The target is a RICIN domain-containing protein from Streptomycetaceae.

Target sequence: MRLRALGSATAALAMALGLAVANTGTATAEAQASNWTYGHVYRFISMSPDYYHSSTCLDDSGSSPSGYLRNFTCNGQNYQQWKVTALSNGWAQLKNVNTGRCLDYSHAYQLRTYVCNGPSFTGGWQGWAMINRSAFNGSQVLKSATNEDPSSMCVDISSGGGTRGFACNGSSQDAGYQSFWAEDDSI

Starting minibinder: MPIDFEEAKKILEKLKPGKVKPPLPPFPKGNEWILLFLYDGNIQKLVFKSEEDAERFYEKLKELI

Predicted complex (target, then binder):
């Protein structure tokens, strides 16, 4: 049974006079559900403490045939944009707008980008849930749909580990290593 | 709605210094500039029409940490 993630309910800025009001309506410790919208384009700004004095985004390089998934300075370019090209039970297939490759995790190949394909989506290797963290309000966890590892696997960003799949865990999420601001560029 | 610096000053005046954590530097989205910061454990997003106003607010916000 697939986990459903609650959508991010981050309020759009309205002068921010009601900072507490915006947060009180969206911060919950309730069951998580996906807030993906088919065809929408997202950016994922890392909340990693190793990069907090920089704004860094999940990025796929189009300059090398080796396919370089990385955490890179947020620059507004479409190497950092991810389109929902399939959606089922809260799991999204995420295609890089520039490179055309999909975010992909498997035990054998770890976190990477790879050619988008239906079998990999339905098999979980290209399926992703956006999990809202109530204790770190407004942040999202990117959880793989795979079940090949002893634990659930999450996108994890640290200076020591790089951009990787790592066991989903509360400590890393609360510290920001597995946390992103998911900006919906289609709204 | 995107804001200018005068609107941002009103927000700044309401923030308690001990509740602000280091903000991320502003980053672009189209012709707008996004600033993210933690306030009282919650991520806040501000959208500016200009890089200059976003950077001015970012610098002022760091003074509250």
């Amino acid at each position: 049974m697939r986990l459903r993630a609650l959508g991010s309910a981050t309020a759009a800025l309205a002068m921010a006079l009601g900072l507490a009001v915006a947060n009180t309506g969206t911060a919950t410790a309730e069951a998580q559900a996906s807030n993906w919208t088919y065809g929408h384009v997202y950016r994922f700004i890392s909340m990693s403490p190793d990069y907090y004095h920089s704004s860094t985004c999940l990025d796929d390089s189009g300059s090398s045939p080796s396919g370089y998934l990385r955490n890179f300075t947020c620059n507004g370019q479409n190497y950092q944009q991810w389109k929902v090209t399939a959606l089922s039970n809260g799991w999204a297939q995420l295609k890089n707008v520039n490179t055309g490759r999909c975010l992909d995790y498997s035990h054998a190949y770890q976190l990477r980008t790879y050619v988008c394909n239906g079998p990999s989506f339905t098999g979980g290797w290209q399926g992703w849930a956006m999990i809202n963290r109530s204790a770190f309000n407004g942040s999202q966890v990117l959880k793989s749909a795979t079940n090949e590892d002893p634990s659930s696997m999450c996108v994890d960003i640290s200076s020591g580990g790089g951009t990787r799949g790592f066991a989903c865990n509360g400590s890393s999420q609360d510290a920001g290593y597995q946390s992103f601001w998911a900006e919906d560029d289609s709204i | 709605m995107p804001i200018d610096f005068e609107e941002a000053k009103k927000i700044l005046e309401k923030l308690k210094p001990g509740k602000v954590k280091p903000p991320l530097p502003p980053f672009p989205k189209g012709n707008e500039w996004i600033l993210l910061f933690l306030y009282d454990g919650n991520i806040q997003k501000l959208v500016f029409k200009s890089e200059e106003d976003a950077e001015r607010f970012y610098e002022k916000l760091k003074e509250l940490i």

Every structure and every change in binding described here is a computed prediction, and none has been checked by measurement.

## Candidate 1: K45Y

The K45Y variant is predicted to associate far less readily than the starting design. Lys45, on the binder's third strand, lies against target Trp181 and forms a salt bridge with target Glu183. Tyrosine cannot supply that charge, which may matter in this sequence, but the variant has no reliable docked structure to inspect. The starting design remains the running best.

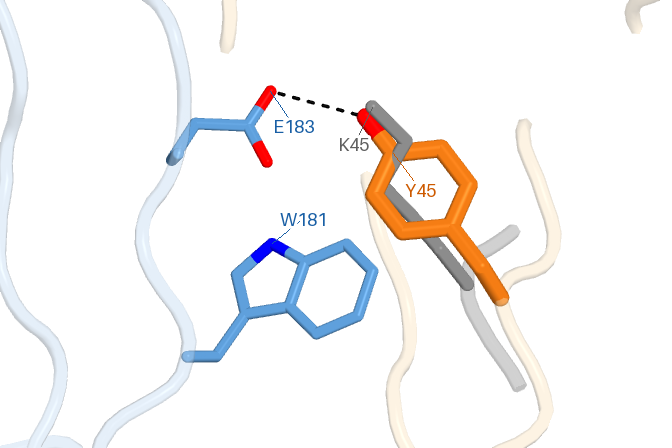
K45Y beside target Trp181 and Glu183, with the old side chain gray, the new one orange and target residues blue. These views use one predicted model apiece and draw its polar contacts as dashes; a bond that most other predictions lack is treated as absent in the text.

## Candidate 2: P22K

P22K leaves the design a stronger binder in the prediction and is carried forward. The loop proline rests on target Tyr52, whereas the lysine meets target Phe136 as the binder shifts, and binder Ile43 lets go of that ring. A long, flexible side chain plausibly offers the aromatic surface a run of methylenes that proline cannot.

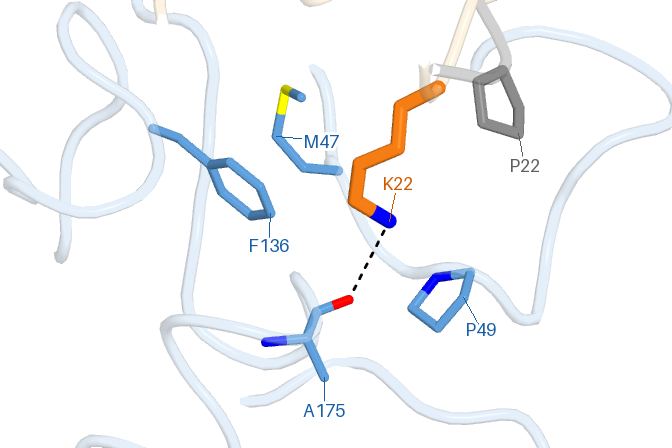
P22K near target Met47, Pro49, Phe136 and Ala175, with the old binder laid onto the new pose.

## Candidate 3: L38W

L38W helps predicted binding and joins the running best. On the binder's second strand, Leu38 touches only target Phe136. Tryptophan keeps that contact, reaches target Met47 and hydrogen-bonds to the backbone of target Asn137, so the indole probably contributes both a broad face and an NH donor. As the binder resettles, its backbone hydrogen bond to target Ser55 passes from Pro25 to Pro26.

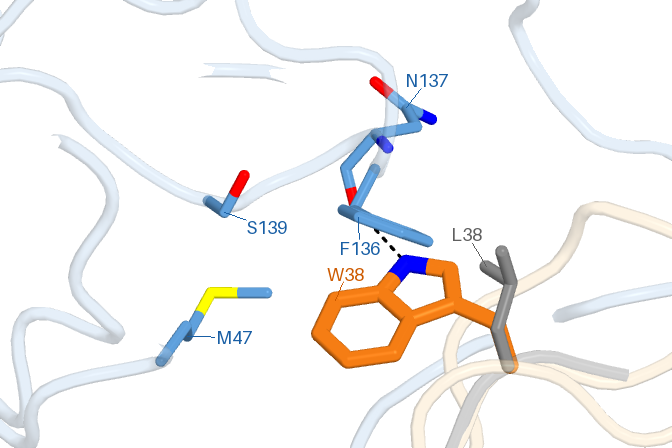
L38W among target Met47, Phe136, Asn137 and Ser139, with the old binder laid onto the new pose.

## Candidate 4: L24I, I34T and Y58V

With L24I, I34T and Y58V, the binder is expected to associate less readily than the running best, so none is kept. In the loop, Ile24 adds target Trp181 to the existing Met47 contact. Binder position 34, on the second strand, has little contact to lose. In the second helix, valine gives up Tyr58's hydrogen bond to the backbone of target Tyr52. That loss is a reasonable suspect, but the three effects cannot be separated.

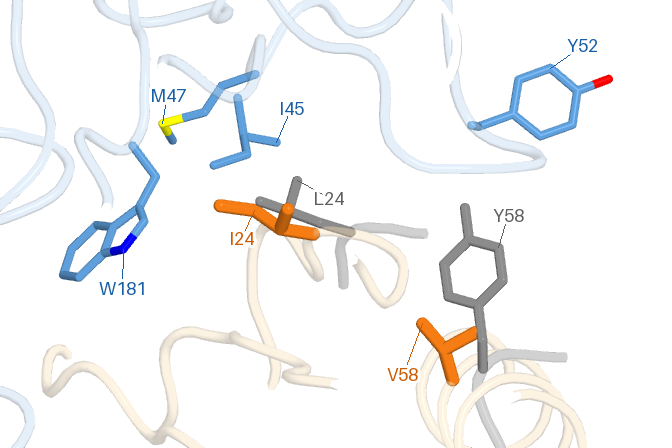
L24I and Y58V with target Ile45, Met47, Tyr52 and Trp181.

## Candidate 5: L36V, K45Y and E51K

L36V, K45Y and E51K together make a stronger predicted binder, and all three are carried forward. Val36, on the second strand, still sits on target Trp181. Tyr45 replaces the salt bridge to target Glu183 with a hydrogen bond and lies against target Leu6, Trp181 and Glu183. Binder position 51, in the second helix, makes no lasting contact either way. The tyrosine that failed alone is now tolerated, perhaps because valine leaves it room, though P22K and L38W have also arrived since then.

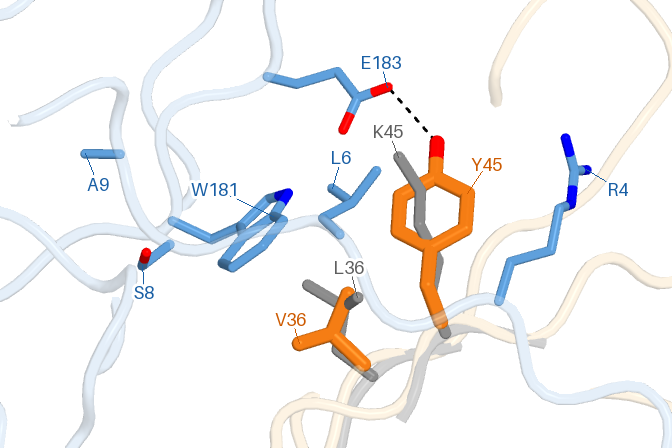
K45Y and L36V near target Leu6, Trp181 and Glu183.

## Candidate 6: W38L

W38L severely hinders modelled binding, so tryptophan stays. By now Trp38 touches target Met47, Phe136, Ser139 and Trp181 and bonds to the Asn137 backbone. Leucine retains only Phe136, and binder Lys22 also loses its hold on target Met47. The reversal supports the idea that the indole anchors this whole patch.

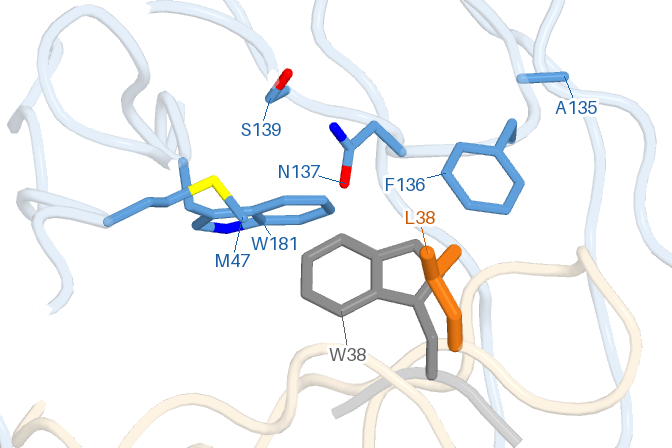
W38L among target Met47, Phe136, Asn137, Ser139 and Trp181.

## Candidate 7: P25F, P28Y and Q44V

The variant carrying P25F, P28Y and Q44V is predicted to associate far less readily, finds no dependable placement and is dropped. In the running best, loop Pro25 nestles against target Tyr52, Ser54 and Ser55, while first-strand Pro28 meets target Cys74 and Asn75. Binder Gln44, on the third strand, has no stable partner. Replacing two prolines with aromatics could loosen or crowd this segment, but no single mutation can be blamed.

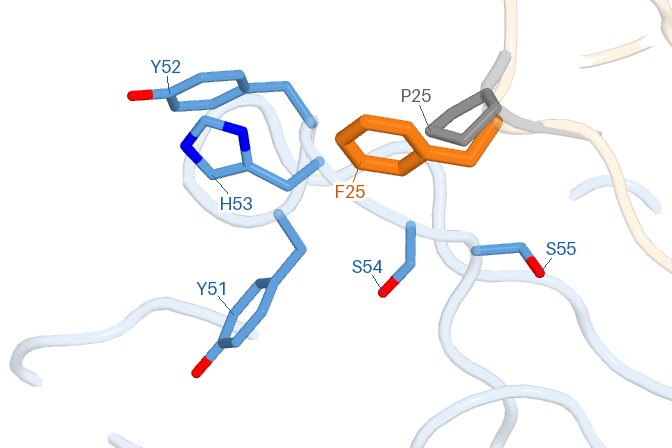
P25F beside target Tyr51 through Ser55, with the variant laid onto the earlier pose.

## Candidate 8: L24F

L24F leaves a weaker binder in the calculation and is not kept. Loop Leu24 touches just target Met47, while phenylalanine also reaches target Ile45 and Trp181. However, the binder moves, and its Lys22 and Tyr58 lose their hydrogen bonds to the backbones of target Met47 and Tyr52, respectively. The extra packing apparently does not repay those losses.

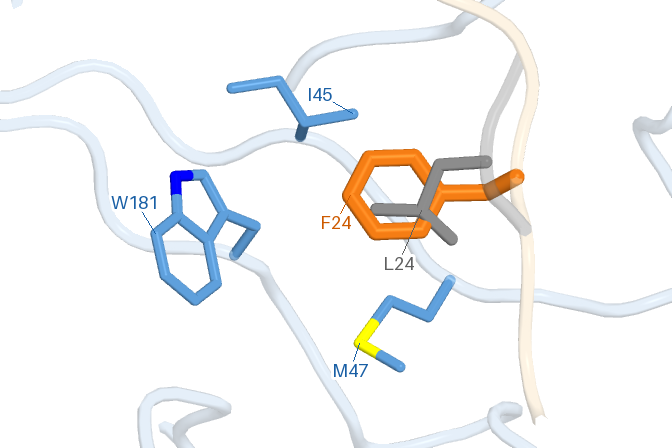
L24F with target Ile45, Met47 and Trp181.

## Candidate 9: P2S

P2S is predicted to be roughly binding-neutral, and the running best stands. Pro2, at the binder's N-terminus, only grazes target Arg2, and serine makes no persistent contact. There seems to be little here to gain or lose.

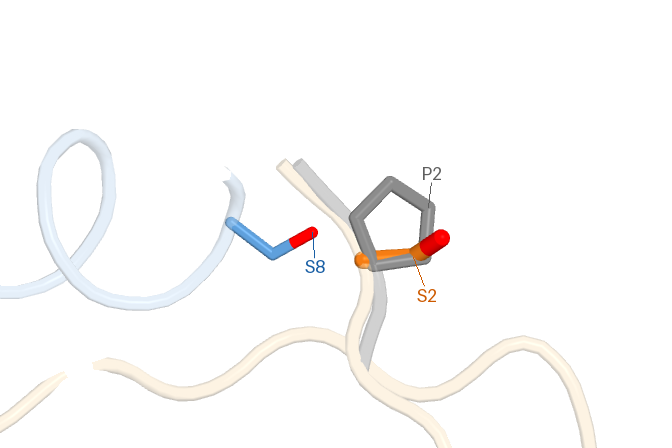
P2S and target Ser8, with the old binder laid onto the new pose.

## Candidate 10: K21L

The K21L variant is expected to associate about as readily as the running best and is not adopted. Loop Lys21 just brushes target Phe136, whereas leucine settles against it. An aliphatic side chain suits that ring, yet the added contact brings no evident benefit.

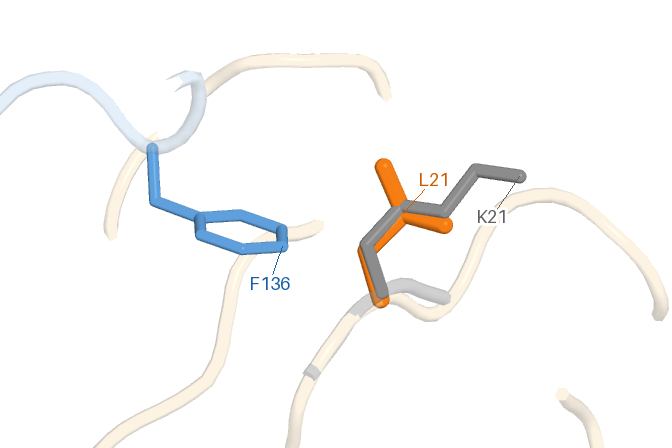
K21L beside target Phe136.

## Candidate 11: K29Y

K29Y makes the design a much weaker predicted binder, with no trustworthy pose, so lysine stays. On the first strand, Lys29 lies along target Glu183 and forms a salt bridge with it. Tyrosine removes the positive charge and adds a rigid ring, and either could be costly beside that carboxylate.

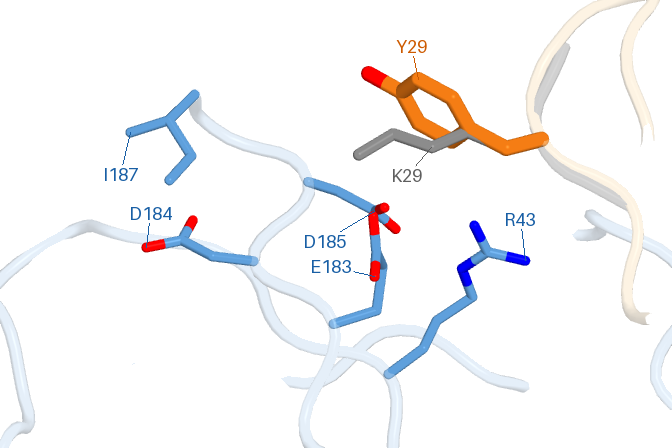
K29Y near target Arg43, Glu183, Asp184 and Asp185, with the variant laid onto the earlier pose.

## Candidate 12: P28D

P28D greatly hinders computed binding and is discarded. Binder Pro28 rests on target Cys74 and Asn75, and its backbone hydrogen-bonds to target Arg43. The aspartate variant cannot be placed with confidence. Since the candidate containing Tyr28 also fared badly, I suspect that proline's compact ring and constrained backbone are what matter.

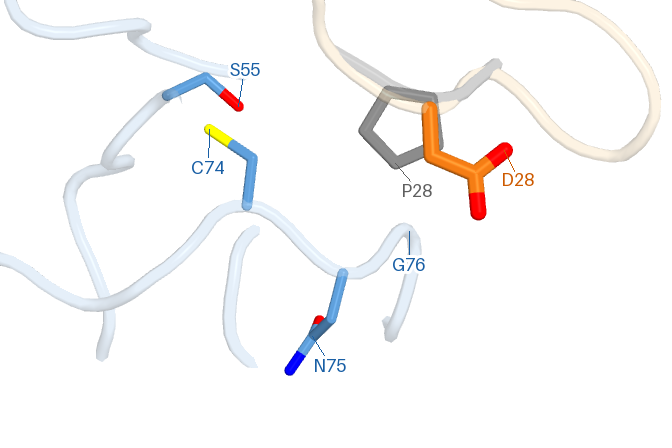
P28D near target Ser55, Cys74, Asn75 and Gly76, with the variant laid onto the earlier pose.

## Candidate 13: K21F

With K21F, the modelled binder associates about as readily as the running best, which keeps Lys21. Phenylalanine, like leucine, turns a glancing contact with target Phe136 into fuller packing. Two hydrophobic replacements without a gain suggest that this loop position is peripheral.

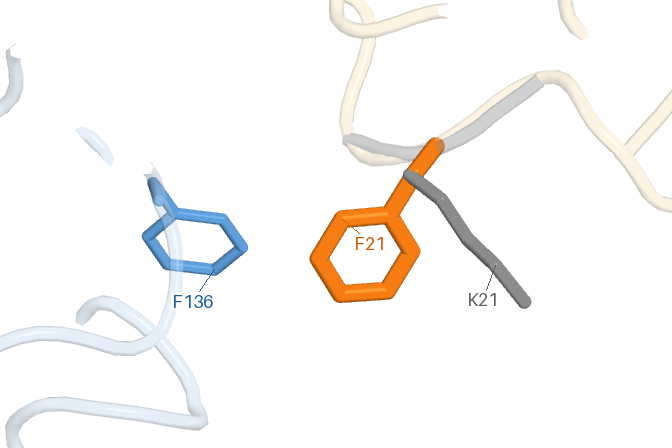
K21F beside target Phe136.

## Candidate 14: L24W

L24W yields a far weaker binder in the prediction and is set aside. Binder Leu24 sits against target Met47, but with tryptophan no convincing complex emerges. The penalty grows from phenylalanine to tryptophan, which suggests limited room under this part of the loop.

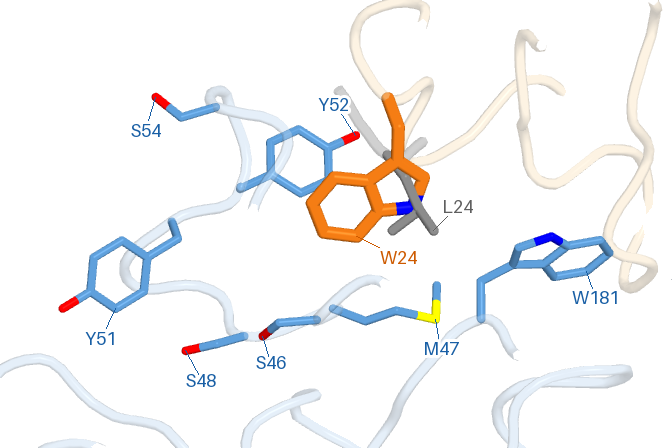
L24W near target Met47, Tyr51, Tyr52 and Trp181.

## Candidate 15: V36F

V36F is expected to hinder binding severely, so valine stays. Binder Val36 lies against target Trp181, as leucine did before it, while the phenylalanine variant has no reliable pose. An aromatic ring is probably too bulky here, where binder Trp38, Ile43 and Tyr45 already surround the same tryptophan.

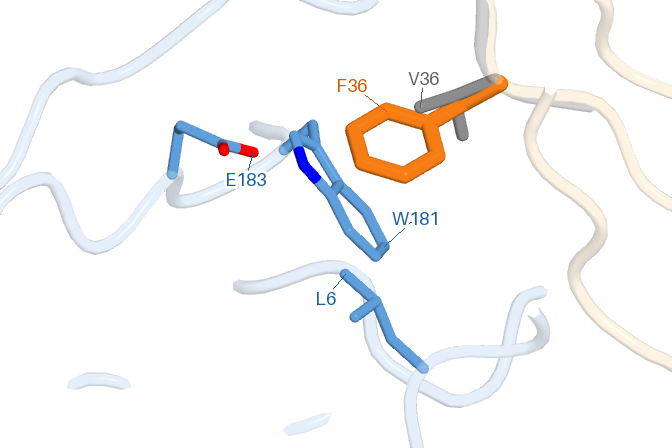
V36F near target Leu6, Trp181 and Glu183, with the variant laid onto the earlier pose.

## Candidate 16: Y45K

The Y45K variant is predicted to associate about as readily as the running best, which retains tyrosine. Lysine gives up the packing against target Leu6 and Trp181 but restores the salt bridge to target Glu183, apparently an even trade. The gain in candidate 5 may therefore owe little to tyrosine. L36V is the likelier source because it sits in the interface, though it is never tested apart from E51K.

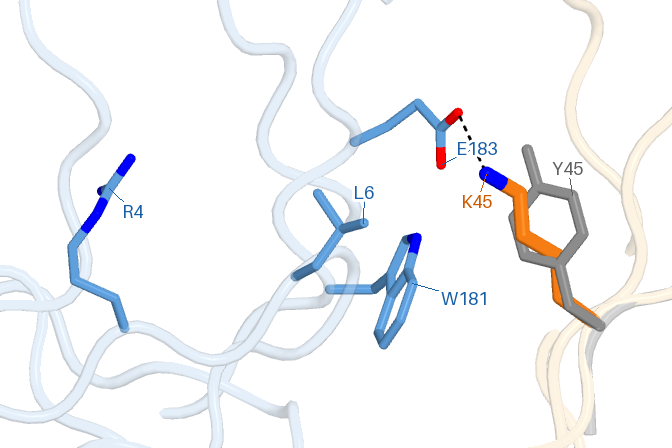
Y45K with target Arg4, Leu6, Trp181 and Glu183.

## Candidate 17: K22N

K22N leaves a weaker predicted binder and is not kept. In the running best, Lys22 lies against target Met47 and Phe136 and hydrogen-bonds to the backbones of target Met47 and Ala175. Asparagine holds only the Phe136 contact, presumably because it is too short to reach those carbonyls.

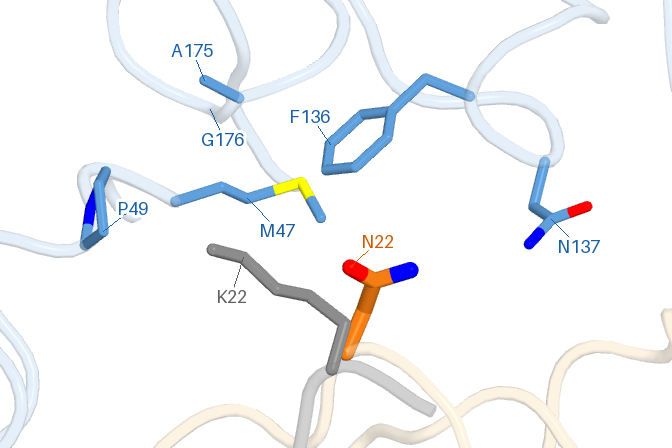
K22N near target Met47, Phe136, Asn137 and Ala175.

## What the target wants

The best design overall is candidate 5, which carries P22K, L36V, L38W, K45Y and E51K. Its interface is modelled with confidence, and it is predicted to bind far better than the starting design.

Final sequence: MPIDFEEAKKILEKLKPGKVKKPLPPFPKGNEWILVFWYDGNIQYLVFKSKEDAERFYEKLKELI

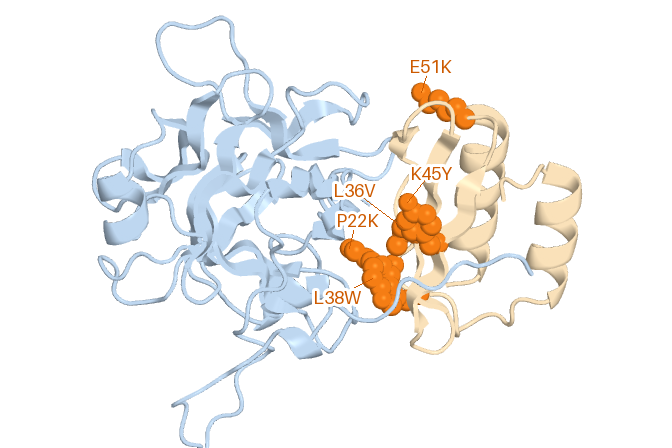
The whole final complex, with the target pale blue, the binder pale orange and the side chains that differ from the start as orange spheres.

The predictions favor a binder that covers target Met47, Phe136 and Trp181 while hydrogen-bonding to the nearby backbone. The clearest support is for tryptophan at binder position 38 and lysine at 22, each of which supplies both packing and a hydrogen-bond donor. Facing target Glu183, they favor lysine at binder position 29. Position 45 accepts lysine or tyrosine in the final design, although tyrosine fails in the starting one.

Elsewhere on the binder, they favor modest aliphatic side chains, leucine at 24 and valine at 36, and proline at 28. Pro25 and Tyr58 also look worth keeping, though that evidence comes only from combined mutations. Positions 2 and 21 are indifferent to the replacements tried. The changes to avoid are aromatics at 24 or 36, shorter side chains at 22 or 38, and the loss of Pro28 or Lys29. Extra packing alone is no assurance of better predicted binding, especially when it displaces existing hydrogen bonds.